Engineer: The site on cold shock protein CspA from Staphylococcus aureus puts exposed aromatic rings beside charged loops. How does an antibody Fv cover the greasy part while satisfying the charges?

The target sequence is MKQGTVKWFNAEKGFGFIEVEGENDVFVHFSAINQDGYKSLEEGQAVEFEVVEGDRGPQAANVVKL

The starting Fv is VH: QVQLVQSGAEVKKPGSSVKVSCKASGGSIRKSFISWVRQAPGQGLEWMGWILNLYKLTNYAQKFQGRVIITADESSNTAYMELNSLKSEDTAVYYCAKENNEGLLKKKKKGNNYLEIWGQGTMVTVSS VL: DIVLTQTPLSLPVSLGDQASISCRSSQSLVLSDGYDSLHWYLQKPGQSPKLLIYKVSNRFSGVPDRFSGSGSGTDFTLKISRVEAEDLGVYFCSQYGYPIEITFGAGTKLELK

Predicted complex (target, then binder):
Amino acid sequence: MKQGTVKWFNAEKGFGFIEVEGENDVFVHFSAINQDGYKSLEEGQAVEFEVVEGDRGPQAANVVKL
Amino acid sequence: QVQLVQSGAEVKKPGSSVKVSCKASGGSIRKSFISWVRQAPGQGLEWMGWILNLYKLTNYAQKFQGRVIITADESSNTAYMELNSLKSEDTAVYYCAKENNEGLLKKKKKGNNYLEIWGQGTMVTVSS
Amino acid sequence: DIVLTQTPLSLPVSLGDQASISCRSSQSLVLSDGYDSLHWYLQKPGQSPKLLIYKVSNRFSGVPDRFSGSGSGTDFTLKISRVEAEDLGVYFCSQYGYPIEITFGAGTKLELK
Repeated sequence: MKQGTVKWFNAEKGFGFIEVEGENDVFVHFSAINQDGYKSLEEGQAVEFEVVEGDRGPQAANVVKL
Repeated sequence: QVQLVQSGAEVKKPGSSVKVSCKASGGSIRKSFISWVRQAPGQGLEWMGWILNLYKLTNYAQKFQGRVIITADESSNTAYMELNSLKSEDTAVYYCAKENNEGLLKKKKKGNNYLEIWGQGTMVTVSS
Repeated sequence: DIVLTQTPLSLPVSLGDQASISCRSSQSLVLSDGYDSLHWYLQKPGQSPKLLIYKVSNRFSGVPDRFSGSGSGTDFTLKISRVEAEDLGVYFCSQYGYPIEITFGAGTKLELK
């Protein structure tokens, strides 16, 4: 599990990026957000997540807001 | 202003594939979402998917997942839509369309996802 | 999946009439930050669709002020205060939201009686 801060998230496109100190930004798709109802993130939101390999490289999975 | 010019009409047999091009002029498509929308004769509009070439990112409508491949070539400023395993039901006019706004520049929570600029359309006829 | 239901599907008018077109969403279109993603397009005969109104009520460049959009939540309306011949065609509403797909209404054909 990694921790990071949401750099930005576009709710209408359903994706964004998580900033991790000292590492490359991590892509996040809305389906990876562990939340009931409307799945979205806010800029500056602290999150915990796993990194998995996707078609375009590493991406977030099991994203939990902190 | 940006203009979108699509490749010419095509006639295809069932089971084959088609690849339609969409060339932009008057501005780069790199940071823009390019969508593909089709319209069967006498029918409404059906969104197929989009590409954002900046991140090599695509999103496909569930109906077309597995059959559609949307790509873009930044050097030629051209987007492409390929539809595989064609059926007679795929007979339609295929449009490309570009969203107008800074999209990513506004770090978006805001509803700026409208299709401002449309290509002229490409008729694809699938018949045996 | 979101379903956009337009009514009526056909709207016969005389020139100079007021016209009103409804678009109803199966789910609320309000985004997490309060912005609506409902847009209107006009497709004139033999042409590609063109943007008419974006974000519920904003007229696109060059669109006459006789066009107005309103609504919120699940119910949206496009009004034409005085129909002109150039307004004839098919009107589509669309939204882009949860889930992350663009959905169009079936269209409303504005035609002469």

Analyst: Numbering is sequential along each chain, and the structures and binding effects are all computed, so they may be mistaken. The target's strands carry Trp8, Phe15, Phe17 and Phe27, with Glu12 and Lys13 in a loop. VH initially covers those rings and pairs its Glu99 with target Lys13, while VL meets the loop and target Phe30 and Tyr38.

Engineer: Take VH p.Gly111Ile + VL p.Ser32Tyr + VL p.Tyr96Phe. The glycine grazes target Glu12 and the serine target Glu42, while the tyrosine rests against both Glu12 and Lys13, hydrogen-bonding to the latter.

Analyst: This mutant underperforms the start in silico. No reliable pose emerges, and the three substitutions cannot be separated.

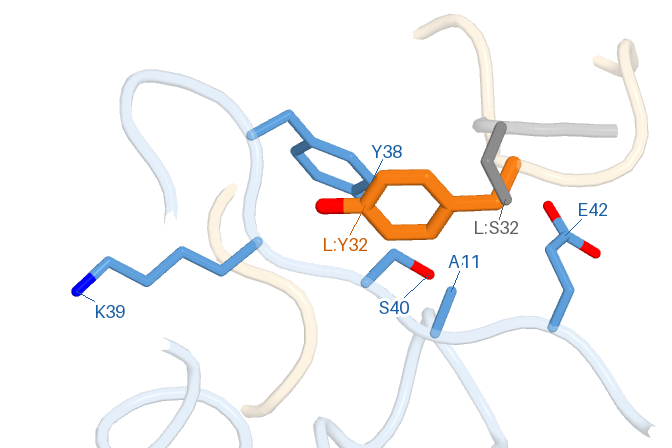
VL p.Ser32Tyr is overlaid on the earlier pose near target Tyr38 and Glu42, with the old side chain gray, the new one orange and target residues blue. Each close-up shows one of several predicted models, with close polar atoms joined by dashes; the text counts only contacts that most of the models share.

Engineer: What about VH p.Lys107Arg + VL p.Tyr96Arg + VL p.Tyr98Asn? The lysine lies against target Trp8 and pairs with Glu43. Tyr96 holds the loop, and Tyr98 meets target Phe30 and Tyr38.

Analyst: Predicted binding is weaker, and the placement is uncertain. Removing two rings and putting a positive charge near target Lys13 could both contribute.

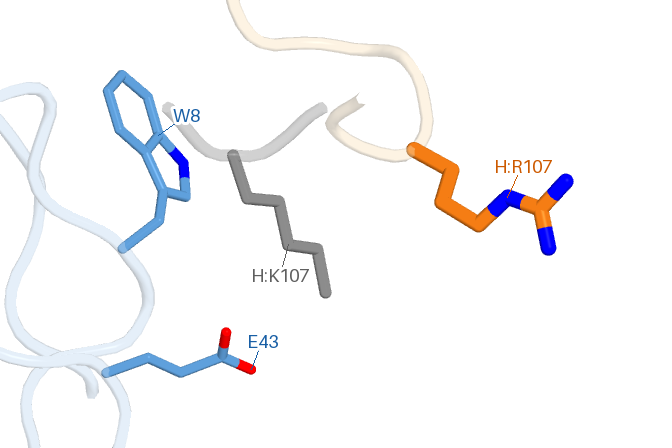
VH p.Lys107Arg is overlaid on the earlier pose beside target Trp8 and Glu43.

Engineer: And VL p.Tyr96Trp alone, replacing the ring against target Glu12 and Lys13?

Analyst: It is predicted to be damaging, with no dependable pose. Aromatic character alone seems insufficient here: tryptophan is bulkier and lacks tyrosine's hydroxyl.

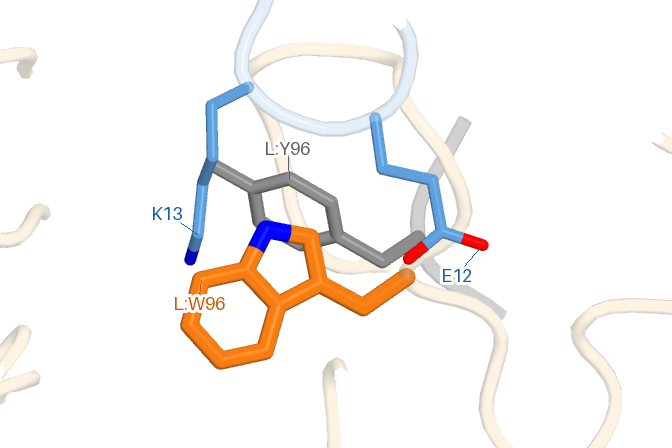
VL p.Tyr96Trp is overlaid on the earlier pose beside target Glu12 and Lys13.

Engineer: Consider VH p.Gly111Phe + VL p.Ile100Lys. The glycine only brushes target Glu12, and the isoleucine contacts target Lys13, Gly14 and Phe30.

Analyst: The pair outperforms the start in silico and becomes the working design. VH Phe111 nestles against target Trp8, Asn10, Lys13 and Phe15. VL Lys100 keeps Gly14 and Phe30 and hydrogen-bonds to the target's Ala11 backbone. The pose shifts: VH Leu52 gains target Phe15, VH Tyr55 and Leu104 leave Trp8, and VH Asn113 loosens from Lys13. Burying a ring and adding a polar anchor may both help, but neither is isolated.

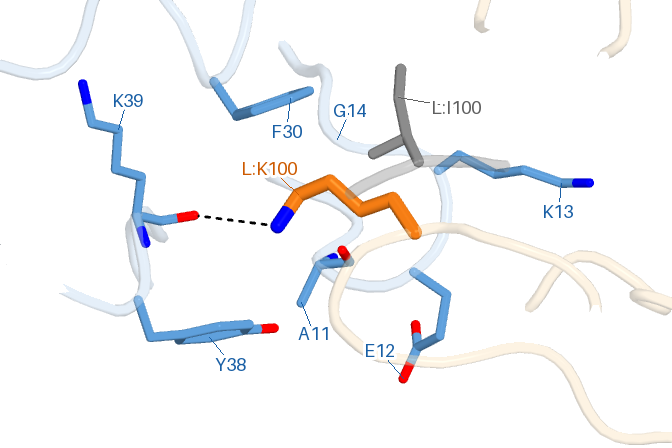
VL p.Ile100Lys is shown with target Ala11, Gly14, Phe30 and Tyr38.

Engineer: How does VH p.Asn53His + VH p.Lys110Asp + VL p.Pro99Thr fare? None of those residues holds a steady target contact.

Analyst: Predicted binding is stronger, so all three join the working design. The replacements make no lasting contact either, though VH Lys106 gains a backbone hydrogen bond with target Trp8. An indirect effect on loop shape or charge is possible.

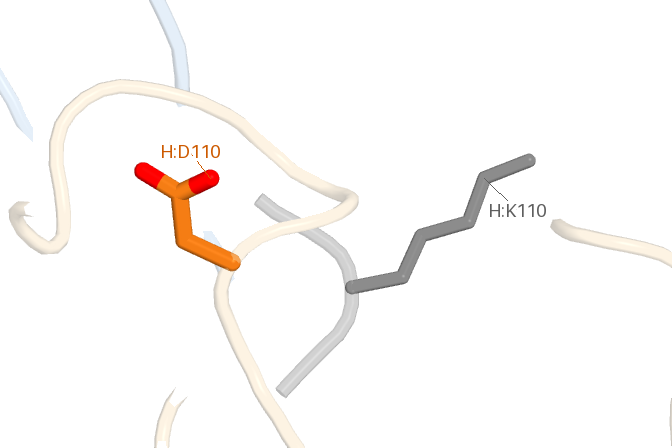
VH p.Lys110Asp is shown with the old binder overlaid on the new pose and no target residue near enough to draw.

Engineer: Suppose we take VH p.Lys56Asn + VH p.Phe111Asp. The lysine leans on target Arg56, and the ring on target Trp8, Asn10, Lys13 and Phe15.

Analyst: That underperforms badly in silico. VH Asn56 still meets the arginine, but Asp111 holds nothing steadily. The hydrogen bonds from VH Lys106 to target Trp8 and from VL Tyr96 to the target's Glu12 backbone disappear. A short carboxylate probably cannot replace a ring on this largely nonpolar patch.

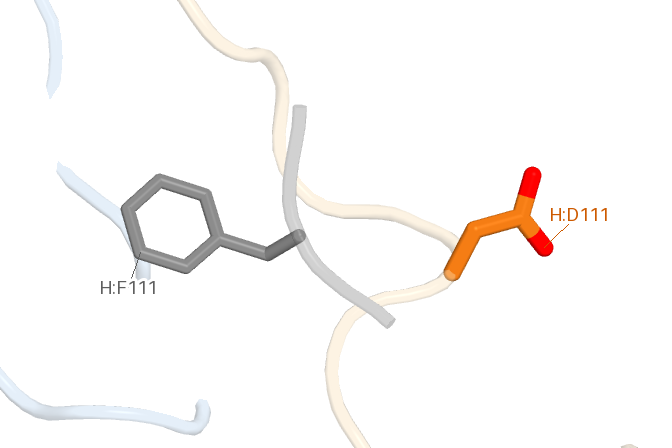
VH p.Phe111Asp is shown with the old binder overlaid on the new pose and no target residue within drawing range.

Engineer: What of VH p.Phe111Glu + VL p.Tyr96Lys + VL p.Lys100Leu? Phe111 covers the target's Trp8 patch, while Tyr96 and Lys100 bond to its backbone at Glu12 and Ala11 respectively.

Analyst: Predicted binding is far weaker, and no convincing complex forms. Three anchors change together, so any could be responsible.

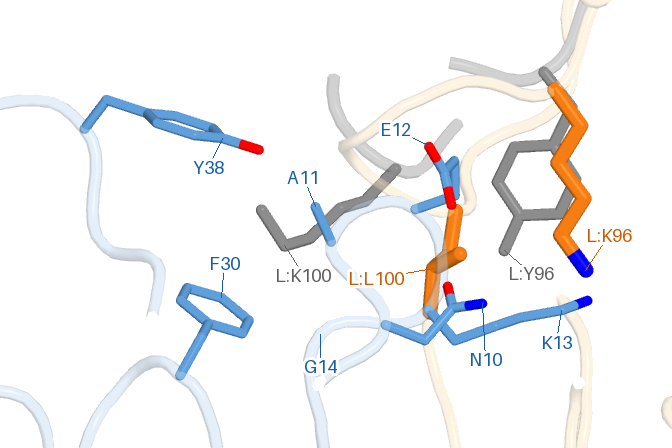
VL p.Lys100Leu + VL p.Tyr96Lys are overlaid on the earlier pose near target Ala11, Glu12, Lys13 and Phe30.

Engineer: Take VH p.Tyr55Met + VH p.Lys106Trp. The tyrosine spans target Phe15, Phe17 and Phe27, and the lysine has that backbone bond with target Trp8.

Analyst: This is predicted to be severely damaging. VH Met55 keeps Phe17 and Phe27 and reaches target Arg56, including through a backbone hydrogen bond, but loses Phe15. VH Trp106 meets Phe17 instead of Trp8, and VL Lys100 gains target Tyr38. The new contacts apparently fail to compensate; a flat ring may cover the phenylalanines better than a flexible chain.

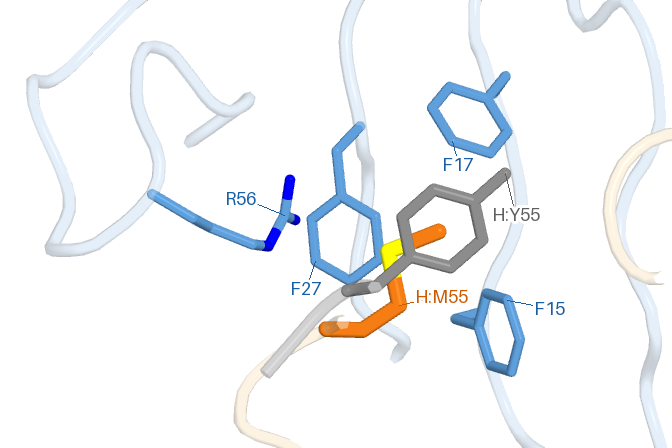
VH p.Tyr55Met is shown with target Phe15, Phe17, Phe27 and Arg56.

Engineer: And VH p.Leu105His + VH p.Lys107Ile, where both existing residues now just skim target Trp8?

Analyst: The mutant underperforms by a wide margin in silico. VH His105 has no stable contact, and Ile107 merely brushes target Asn10. Such small contact changes do not explain the drop.

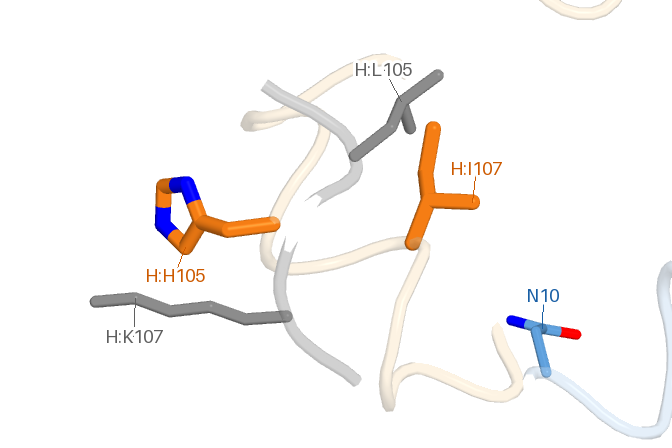
VH p.Lys107Ile + VH p.Leu105His are shown near target Asn10, with the old binder overlaid on the new pose.

Engineer: Consider VH p.Glu99Tyr + VH p.Leu105Gly + VH p.Asn113His. The glutamate forms a salt bridge with target Lys13, the leucine skims Trp8, and the asparagine grazes Glu12 and Lys13.

Analyst: Predicted binding falls sharply, with no trustworthy pose. Depriving target Lys13 of its countercharge is a plausible cause, though not an isolated one.

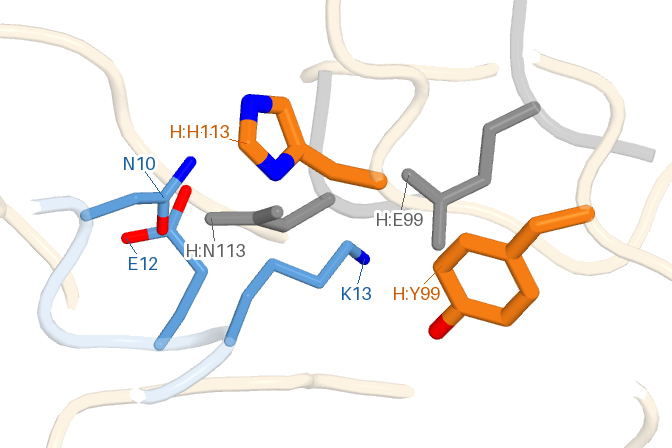
VH p.Asn113His + VH p.Glu99Tyr are shown with target Asn10, Glu12 and Lys13.

Engineer: What happens with VH p.Tyr55Met + VH p.Leu57Glu + VH p.Lys106Trp? Tyr55 and Leu57 share target Phe15 and Phe27, and Lys106 bonds with target Trp8.

Analyst: It heavily underperforms the working design in silico. The methionine and tryptophan pair still gave a pose, but with glutamate added none is credible, suggesting that charge suits those rings poorly.

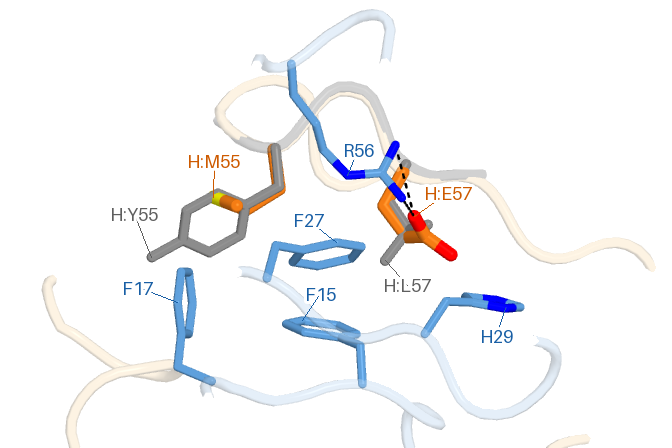
VH p.Tyr55Met + VH p.Leu57Glu are shown with target Phe15, Phe17, Phe27 and His29.

Engineer: How about VH p.Leu52Tyr + VH p.Phe111Tyr + VL p.Tyr98Trp? The leucine touches target Phe15, Phe111 covers the Trp8 patch, and Tyr98 meets target Ala11 and Tyr38.

Analyst: These are predicted to be very damaging together. VH Tyr52 keeps Phe15, but VH Tyr111 retains only Asn10 and VL Trp98 only Tyr38. VH Tyr55 loses target Phe27 and VH Lys106 its bond, although VH Asn113 gains target Lys13. The larger side chains may crowd the fit.

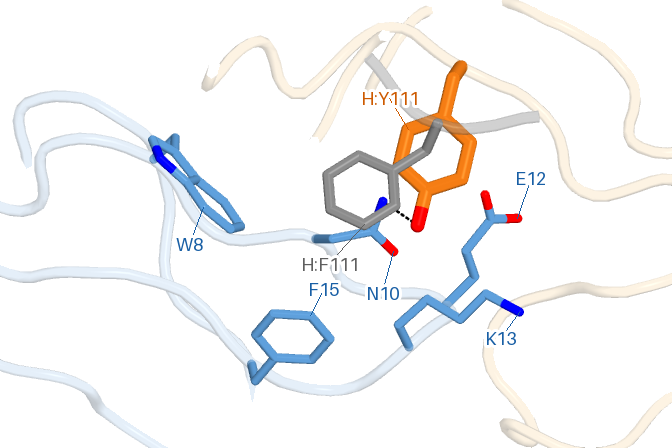
VH p.Phe111Tyr is shown with target Trp8, Asn10, Lys13 and Phe15.

Engineer: Take VH p.Phe111Asp + VL p.Gly97Pro, replacing the ring against target Trp8 and Phe15 and a glycine that grazes target Glu12.

Analyst: Predicted binding is much weaker, and the pose is unresolved. That fits the earlier acidic substitutions at VH 111, though proline could also distort the VL loop.

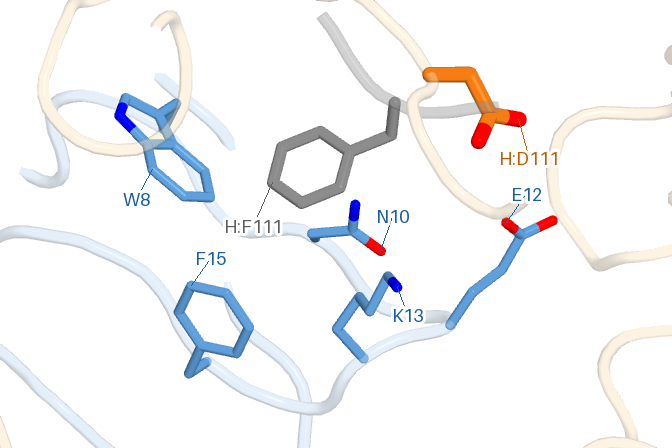
VH p.Phe111Asp is shown with target Trp8, Asn10, Lys13 and Phe15.

Engineer: And VH p.Phe33Ser + VH p.Tyr55Phe + VH p.Leu57Tyr? Phe33 lies against target Lys13 and Phe15, and the other two cover the target's phenylalanine cluster.

Analyst: In silico it underperforms greatly, without a reliable placement. Serine may leave a gap, or tyrosine may be too large at VH 57.

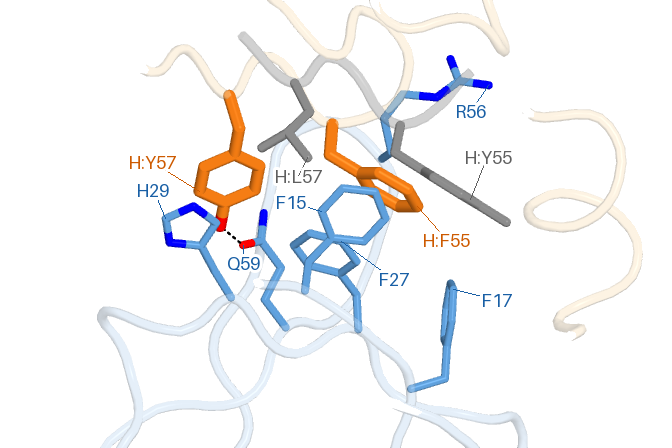
VH p.Leu57Tyr + VH p.Tyr55Phe are shown with target Phe15, Phe17, Phe27 and His29.

Engineer: What about VH p.Phe33Asn + VH p.Leu105Val + VL p.Tyr96Phe? Phe33 meets target Lys13 and Phe15, Leu105 skims Trp8, and Tyr96 bonds to the Glu12 backbone.

Analyst: The combination is predicted to be highly damaging and yields no settled pose. Losing a ring and a hydroxyl on either side of target Lys13 may loosen the grip on that loop.

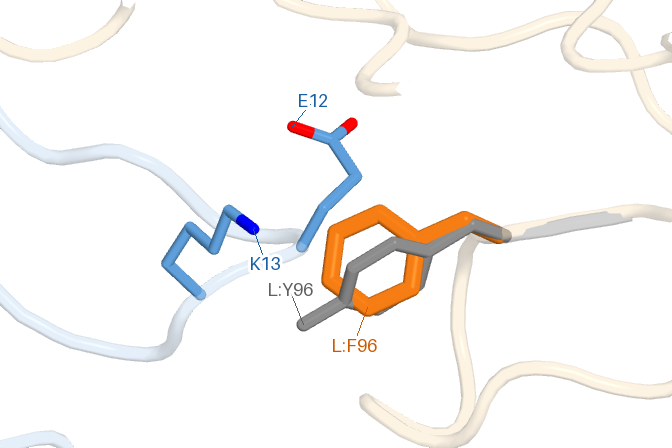
VL p.Tyr96Phe is overlaid on the earlier pose next to target Glu12 and Lys13.

Engineer: Consider VH p.Asn113Asp alone. The asparagine lightly touches target Glu12 and Lys13.

Analyst: Predicted binding is weaker. The aspartate only grazes Lys13 and forms no salt bridge. Repulsion from target Glu12 or VH Glu99 may outweigh any attraction.

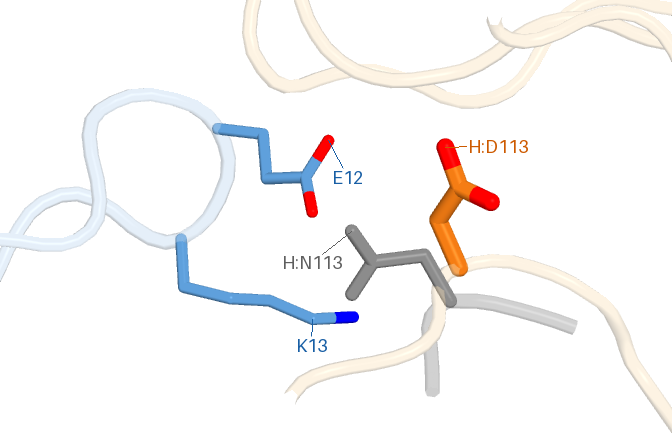
VH p.Asn113Asp is shown with target Glu12 and Lys13.

Engineer: And VL p.Ile102Tyr, where the isoleucine has no consistent target contact?

Analyst: It is predicted to be advantageous and enters the working design. The tyrosine only brushes target Lys13, but VH Asn113 now hydrogen-bonds to that lysine and VL Tyr98 gains target Glu12. The ring may help by positioning its neighbours. VH Lys106 loses its bond with Trp8, which therefore seems dispensable.

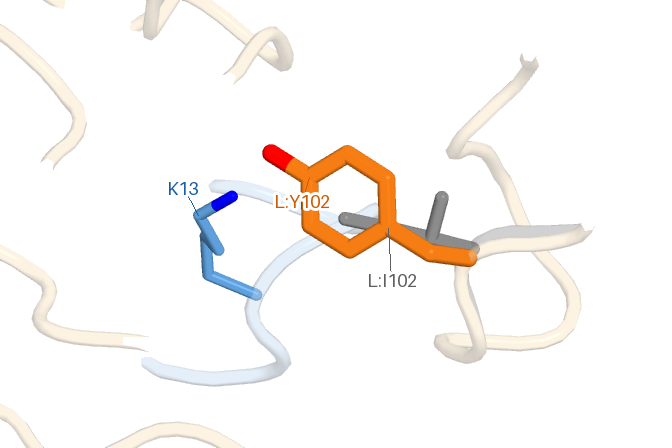
VL p.Ile102Tyr is shown with target Lys13.

Engineer: What of VH p.Phe111Ile + VL p.Tyr96Leu + VL p.Tyr102Phe? Phe111 covers the target's Trp8 patch, Tyr96 bonds to its Glu12 backbone, and Tyr102 brushes its Lys13.

Analyst: This mutant underperforms severely in silico. VH Ile111 keeps the same partners, and VL Leu96 stays against the loop without the hydrogen bond. VL Phe102 has no steady contact, and VL Tyr98 leaves Glu12. VL Lys100 trades its Ala11 bond for contact with Glu12, while VH Lys106 regains its bond. Nonpolar contact alone seems unable to replace the loop's polar anchors.

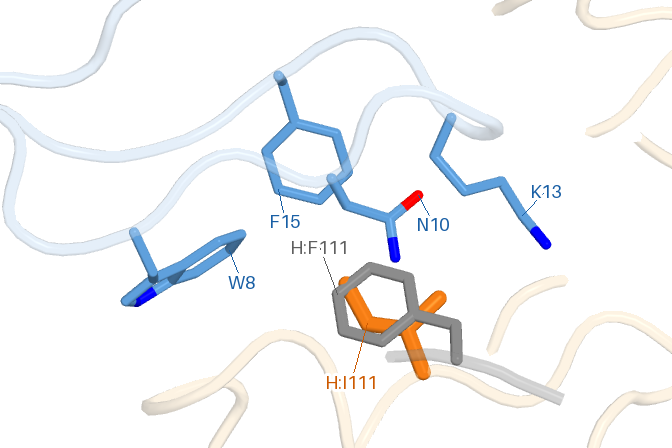
VH p.Phe111Ile is shown with target Trp8, Asn10, Lys13 and Phe15.

Engineer: Which design comes out best overall?

Analyst: The one carrying VH p.Asn53His + p.Lys110Asp + p.Gly111Phe and VL p.Pro99Thr + p.Ile100Lys + p.Ile102Tyr. Its predicted binding is far stronger than the start's, with a confidently modelled interface.

Its sequence is VH: QVQLVQSGAEVKKPGSSVKVSCKASGGSIRKSFISWVRQAPGQGLEWMGWILHLYKLTNYAQKFQGRVIITADESSNTAYMELNSLKSEDTAVYYCAKENNEGLLKKKKDFNNYLEIWGQGTMVTVSS VL: DIVLTQTPLSLPVSLGDQASISCRSSQSLVLSDGYDSLHWYLQKPGQSPKLLIYKVSNRFSGVPDRFSGSGSGTDFTLKISRVEAEDLGVYFCSQYGYTKEYTFGAGTKLELK

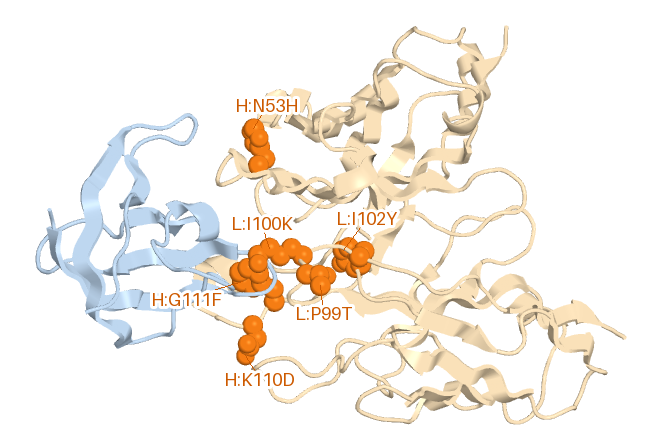
The whole final complex shows the target in pale blue, the binder in pale orange and side chains differing from the start as orange spheres.

Engineer: So what does this target want from a binder?

Analyst: The predictions favor nonpolar cover for its rings: VH Phe111 over target Trp8 and Phe15, with VH Phe33, Leu52, Tyr55 and Leu57 across the phenylalanine cluster. They favor enclosing target Lys13 with the VH Phe33, Trp50 and Phe111 rings, the VH Glu99 countercharge and a neutral hydrogen-bonding VH Asn113, with VL Tyr102 nearby. VL Tyr96 and Lys100 supply donors to the loop's backbone, VL Tyr98 meets target Tyr38, and VH Lys109 pairs with target Glu43.

They disfavor acids at VH 57, 111 and 113, replacing VL Tyr96, and small polar residues at VH 33. Of these warnings, only tryptophan at VL 96 and aspartate at VH 113 rest on single substitutions; the others are inferred from combinations.